Interviewer: The target is a DUF1795 domain-containing protein from Polyangiaceae, with this sequence: MPFYHTQEAGFDIPAGWTDGSVNMLEYRRPEGLMRLVLARTPEGGKALSALVEARLVEQRRQLPFYELTRRAEALTAGVPSIETVATFREGDQVSYQRSLCLVFKPSFLVLAVHGPVALQADLDAMFEQAVTTLRPRPRGN

The starting design is a 70-residue minibinder: LSEKEIKENAEARDKFFKMARELAKRRGVKKETEKEIISFLKIMGPPLYGGLTDEEIKRRLDQIIDFFMN

The two are predicted to dock like this:
Amino acid sequence: MPFYHTQEAGFDIPAGWTDGSVNMLEYRRPEGLMRLVLARTPEGGKALSALVEARLVEQRRQLPFYELTRRAEALTAGVPSIETVATFREGDQVSYQRSLCLVFKPSFLVLAVHGPVALQADLDAMFEQAVTTLRPRPRGN
Amino acid sequence: LSEKEIKENAEARDKFFKMARELAKRRGVKKETEKEIISFLKIMGPPLYGGLTDEEIKRRLDQIIDFFMN
């Protein structure tokens, strides 16, 4: 029986249930709000690069003055991944987003930080700590 | 993506955000909070909006609205 856990507790769940949750951590700074988010969506039989490209199309369409400044391929905990870095406007301010995208079937996962561009160094530090400590959970163990 | 898939995704995206705004209004979400929710949905939105039923979309939206209302 698979084990599921949150920050507060863990419990057994039936096999075959899909985790539809979005995990969001926040830290308030004088310059604005810093967020670390883990989002999951179905991968739908599509390759990682195709999903990342589709995501970038949607972000460029929907986010004002979206500028992609980096796209890099890597391995994260032995899993192929793509990192993206971008800026965009939110009202009168410029926001910074750094994302790690990977496929862990049946899900497309995005681990991202975002917040005011003035906090880029702190957002990078948070991102790097999360990515370097990322540990995929074994299936069925 | 093909031209057909791009059009289908655009239609699914429009439906998704229409549902998001309607649900926020139904739950009495203040305008400023609704703007925050919509911005978050764009920032962390899926690469493809299709493939989810209306019920699945509503559950995800309710979860996110709950987060912003707490």

What does the site look like?

Designer: The target offers hydrophobic strand residues, including M24, V37, F88 and V110, beside a helix carrying R55, E58 and Q62. The binder's first helix meets that helix, its second sets F40, I43 and M44 against the strands, and a loop leads to its third, which reaches target S21 and M24. All structures and binding effects here are computed, not measured.

Interviewer: In the first round, is Y to R at position 49 a gain-of-affinity mutation?

Designer: No, it reduces predicted affinity. Binder Y49, in the loop, rests against target E58 and hydrogen-bonds to Q62. Arginine might seem a natural partner for that glutamate, but the variant has no reliable pose to explain the loss. The starting design remains the template, the best so far.

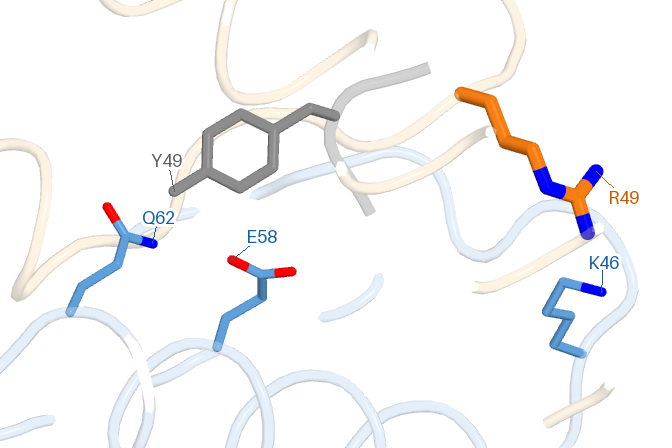
Y to R at position 49, overlaid on the earlier pose, with the old side chain gray, the new orange, and target K46, E58 and Q62 blue. Here and below, any dashes link polar atoms that lie close in one sampled model; some don't hold up in repeat predictions, and the text doesn't count them.

Interviewer: Does P to A at position 47 push affinity up or down?

Designer: Up, and by a lot, in the prediction. This loop proline lies against target L51, A54, R55 and F108, whereas alanine meets V110. The backbone of binder M44 gains a hydrogen bond to target R55, while binder E5 and N9 lose their polar links to target K46 and E58. I infer that the binder settles differently across the site. This becomes the template.

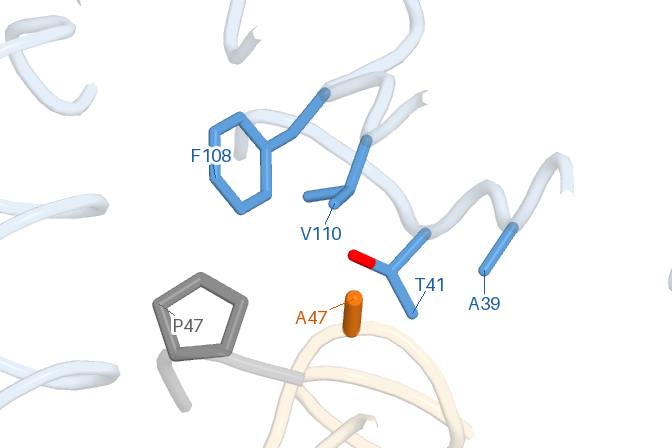
P to A at position 47, with the old binder overlaid on the new pose, near target F108 and V110.

Interviewer: What's the likely effect of F to I at position 67?

Designer: Likely no real change in computed binding. In the third helix, phenylalanine touches target M24 and E26, and isoleucine keeps only M24. Hydrophobic contact with the methionine may be enough here. The template keeps F67.

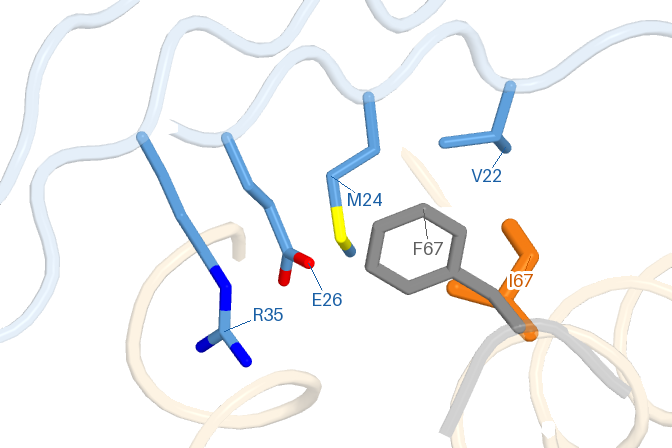
F to I at position 67, beside target M24 and E26.

Interviewer: What happens with F to W at position 17, L to D at position 52 and F to R at position 68?

Designer: Predicted binding deteriorates sharply. In the template, binder F17 meets target Q62, binder L52 meets target T41 and P42, and binder F68 meets target M24 and R35. The variant can't be placed reliably. Putting charges at packing positions, including an arginine near target R35, may be costly, but no mutation is isolated.

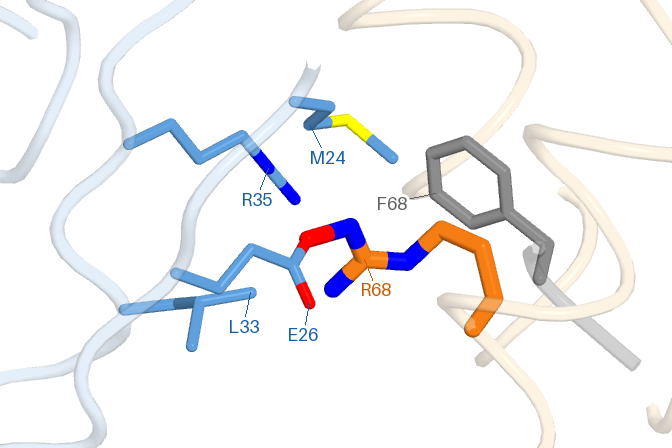
F to R at position 68, near target M24 and R35.

Interviewer: Is binding impaired by L to V at position 48, Q to G at position 63 and F to Y at position 68?

Designer: Yes, in the model. Valine only grazes target V22, where leucine packs. Glycine gives up the glutamine's hydrogen bonds to the target backbone at G20 and V22. Tyrosine trades packing against target M24 and R35 for a hydrogen bond to R35, which apparently can't offset the combined losses.

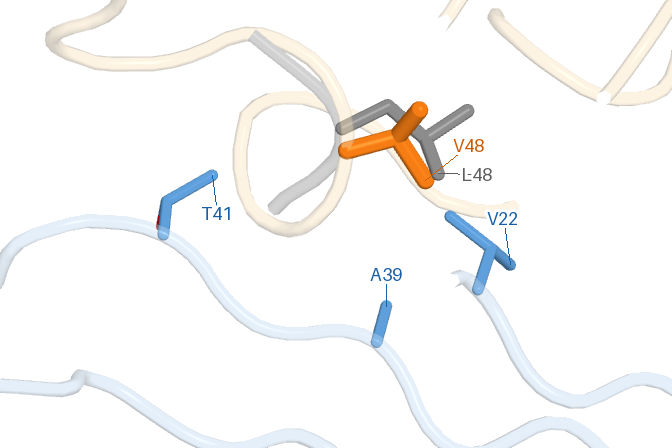
L to V at position 48, near target V22, A39 and T41.

Interviewer: Is affinity gained with L to Y at position 1, S to A at position 39 and I to V at position 43?

Designer: No, computed affinity falls steeply. Tyrosine keeps the contact with target A54 and adds E53, and valine retains isoleucine's partners. Alanine, however, has no hydroxyl to bond with target E90, and binder F40 loses target R35 and H114. A looser second helix is plausible, though the mutations can't be separated.

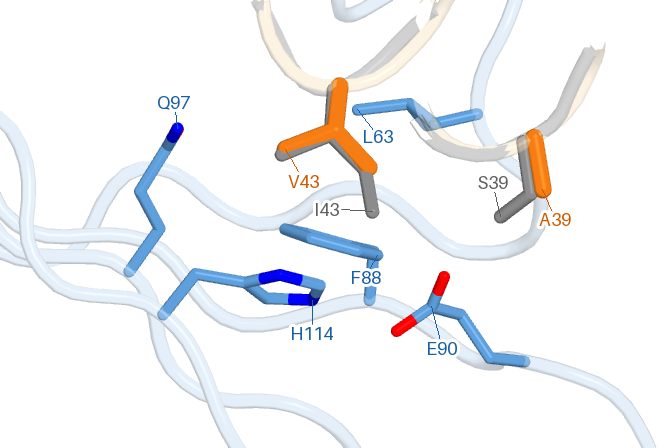
I to V at position 43 and S to A at position 39, near target F88, E90 and H114.

Interviewer: Which way do M to L at position 44, A to T at position 47 and R to K at position 60 push affinity?

Designer: Far down, by prediction. Threonine and lysine preserve the old contacts. Leucine keeps target V37 but loses A112, and binder L48 comes away from target V22. Branched side chains may fit these strands less well than flexible methionine and small alanine.

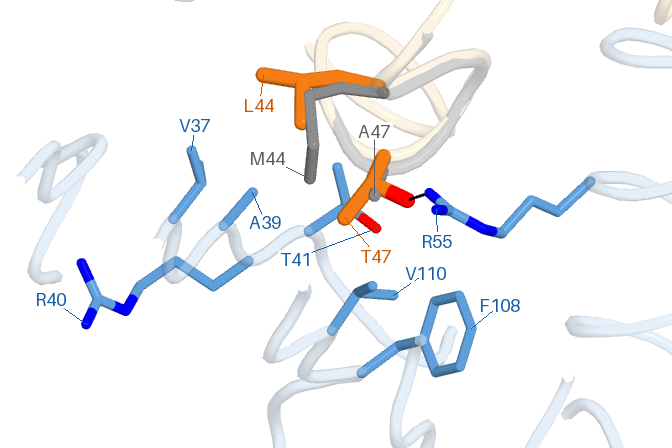
A to T at position 47 and M to L at position 44, near target V37, R55 and V110.

Interviewer: What's the likely effect of M to L at position 44, G to Q at position 50 and F to V at position 68?

Designer: Likely a loss in modelled binding. Leucine again misses target A112, and valine loses the ring's contacts with target M24 and R35. Position 50 only skims the target either way. Shorter reach at 44 and 68 could explain it, even though binder I64 picks up target M24.

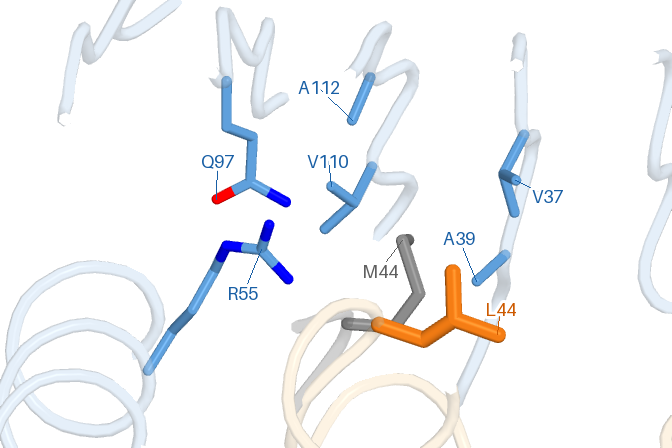
M to L at position 44, near target V37 and A112.

Interviewer: What happens when the binder carries N to K at position 9, I to D at position 43 and F to Y at position 67?

Designer: Binding is expected to deteriorate greatly, and no dependable pose emerges. In the template, binder N9 hardly reaches the target, F67 lies on target M24 and E26, and binder I43 nestles against target F88 and H114. Burying aspartate's charge against those rings is my main suspect, but that is inference.

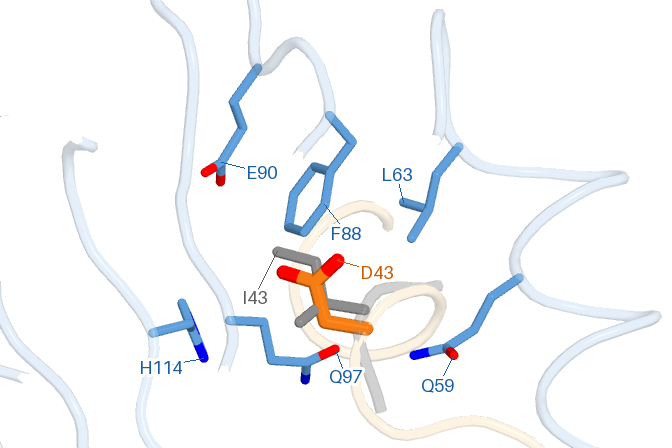
I to D at position 43, overlaid on the earlier pose, near target F88, E90 and H114.

Interviewer: Is binding impaired by L to Y at position 48?

Designer: Yes, severely, the prediction says. Tyrosine keeps leucine's contact with target V22 and adds A39, but binder M44 loses target A112. The larger ring may nudge that methionine out of place, so an added contact need not mean a better fit.

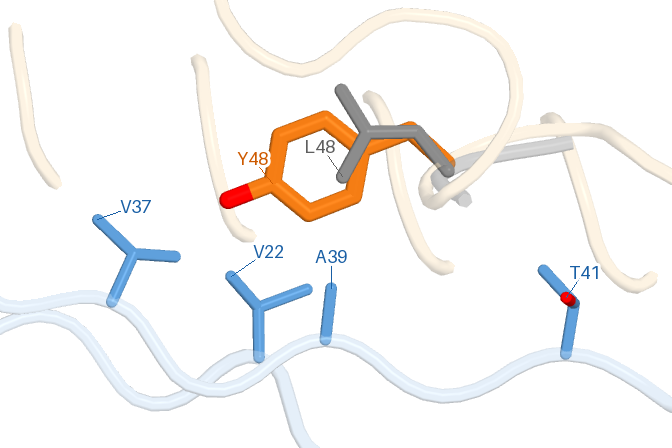
L to Y at position 48, near target V22 and A39.

Interviewer: Do R to F at position 13, S to Y at position 39 and A to L at position 47 raise affinity?

Designer: No, predicted affinity drops heavily. Binder R13 forms a salt bridge with target E58, binder S39 bonds to target E90, and binder A47 touches target V110. With no trustworthy pose for the variant, I can only suggest that lost charge pairing and added bulk contribute.

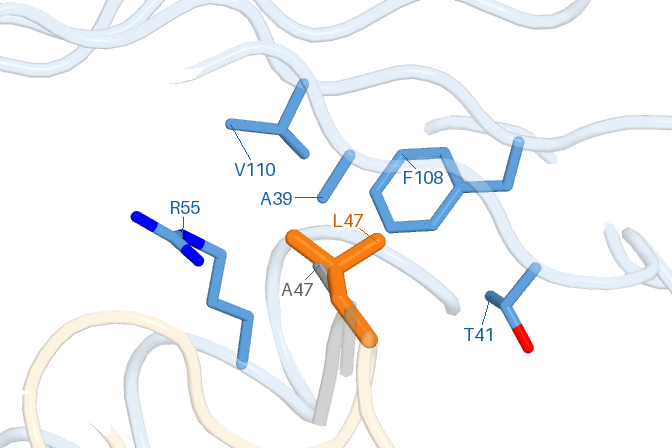
A to L at position 47, near target R55, F108 and V110.

Interviewer: I'd welcome your opinion on L to F at position 1, F to Y at position 17 and R to T at position 60. Up or down?

Designer: Down a long way, as computed. Phenylalanine adds target A50 to the existing A54 contact, but tyrosine only brushes target Q62, where binder F17 packs. Threonine loses arginine's hydrogen bonds to the target backbone at G20 and R40, presumably because it is too short. Their shares in the loss are unknown.

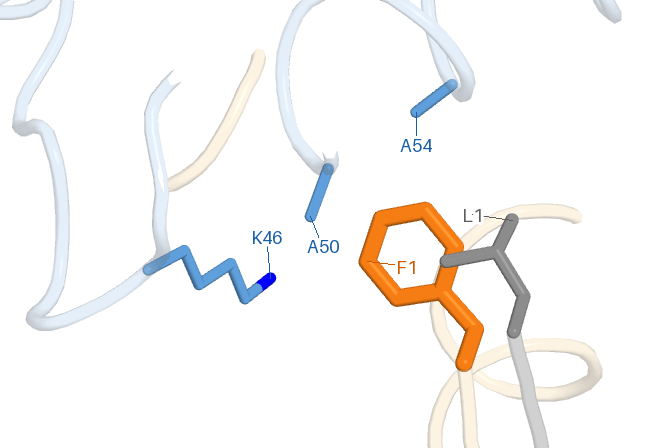
L to F at position 1, near target A50 and A54.

Interviewer: What's the likely effect of I to V at position 43, P to A at position 46 and Y to E at position 49?

Designer: Likely a large loss in predicted binding. Binder I43 sits against target F88 and H114, and binder P46 against target R55 and E58, a glutamate that binder Y49 now just grazes. Trimmed packing and repulsion between glutamates could both hurt, but the variant's placement is too uncertain to tell.

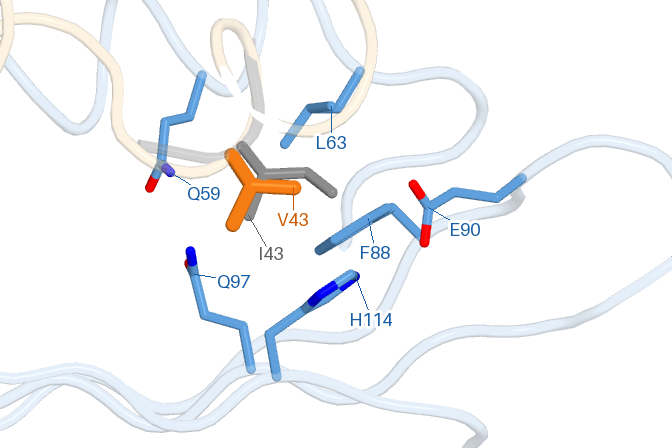
I to V at position 43, near target F88, Q97 and H114.

Interviewer: What happens with P to K at position 46, A to G at position 47 and I to A at position 64?

Designer: Modelled binding deteriorates badly, again without a credible pose. Lysine brings positive charge to where proline meets target R55, and glycine removes the methyl touching target V110. Both may loosen the loop. Binder I64 scarcely meets the target, so any effect there may come through the binder's fold.

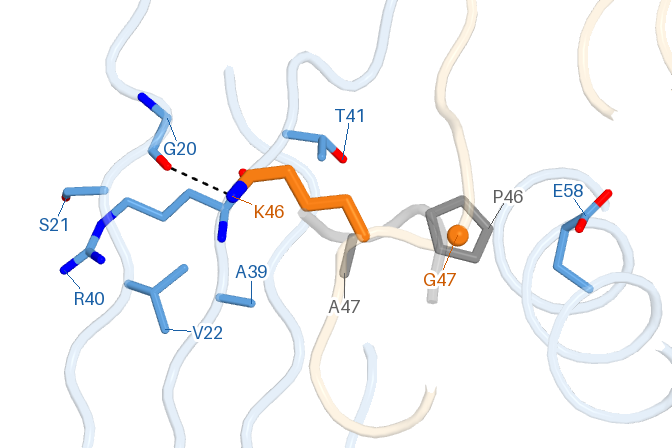
P to K at position 46 and A to G at position 47, near target V22, T41 and E58.

Interviewer: Is binding impaired by I to L at position 6, N to V at position 9 and A to P at position 47?

Designer: Not at all; it's predicted to be enhanced. Leucine reaches target V57, where isoleucine has no steady contact. Valine packs against target A54 and E58, which asparagine only skims. Proline keeps target V110 and adds R55, so it can evidently fit this arrangement too. Better nonpolar contact along the first helix is a plausible reason. This becomes the template.

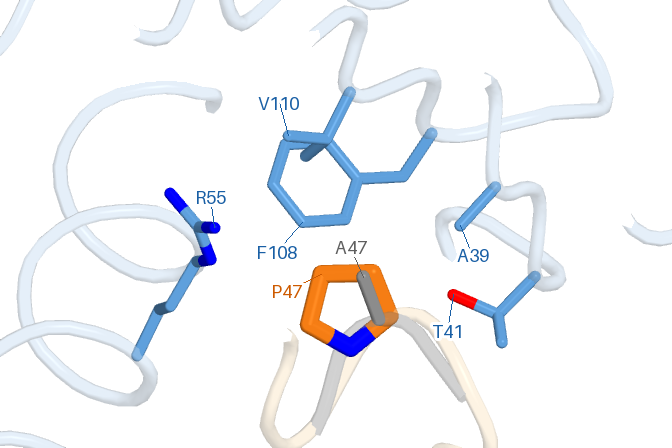
A to P at position 47, near target R55 and V110.

Interviewer: Is affinity gained with R to L at position 13, I to Q at position 43 and P to F at position 46?

Designer: No, computed affinity is much lower. Leucine still touches target E58 but can't form the salt bridge, and phenylalanine loses proline's packing against target R55 and E58. Glutamine keeps isoleucine's contacts and adds hydrogen bonds to target E90 and H114, which may not repay the cost of shedding its water.

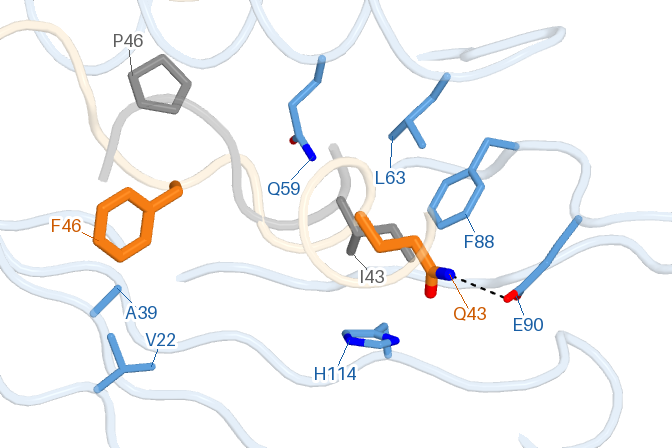
I to Q at position 43 and P to F at position 46, near target V22, F88, E90 and H114.

Interviewer: Do K to R at position 42, L to I at position 48 and R to W at position 60 push affinity up or down?

Designer: Sharply down, in the prediction. Position 42 keeps target Q62, but isoleucine loses target V22. Tryptophan adds packing against target T41 and keeps the bond to R40's backbone while losing that to G20. Binder S39, M44 and P46 also lose contacts, suggesting a shift that new hydrogen bonds from the loop can't make up for.

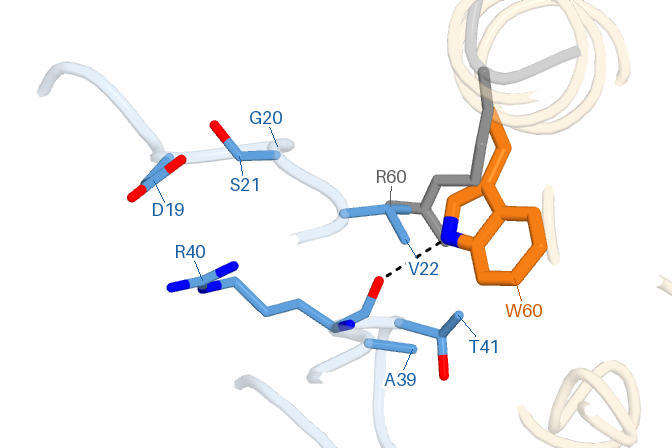
R to W at position 60, near target G20, V22, R40 and T41.

Interviewer: Which design is best overall?

Designer: The template from the fifteenth round: LSEKELKEVAEARDKFFKMARELAKRRGVKKETEKEIISFLKIMGPPLYGGLTDEEIKRRLDQIIDFFMN

Its modelled interface is confident, and its predicted binding is far better than the start's. With proline restored, it differs only by I to L at position 6 and N to V at position 9, so that pair jointly accounts for the net gain.

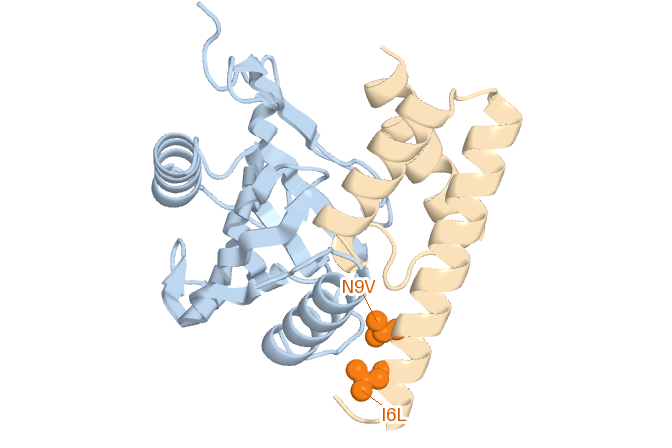
The final complex, with the target pale blue, the binder pale orange, and the changed side chains, L6 and V9, as orange spheres.

Interviewer: So what does this target want from a binder?

Designer: The predictions favor aliphatic side chains at binder positions 6 and 9 against the target helix, with R13 pairing with target E58. On the strands, they favor the binder's hydrophobic F40, I43 and M44, with S39 bonding to target E90. The binder's loop does best with P46, a compact alanine or proline at 47, and L48. In its third helix, R60 reaches the target backbone and F68 supplies a ring against target R35, while position 67 accepts phenylalanine or isoleucine.

Single mutations argue against tyrosine at 48 and, in the starting design, arginine at 49. Combined mutations argue, less certainly, against polar residues at 43, leucine at 44, extra bulk at 46 or 47, and giving up the polar links at 13, 39 and 60.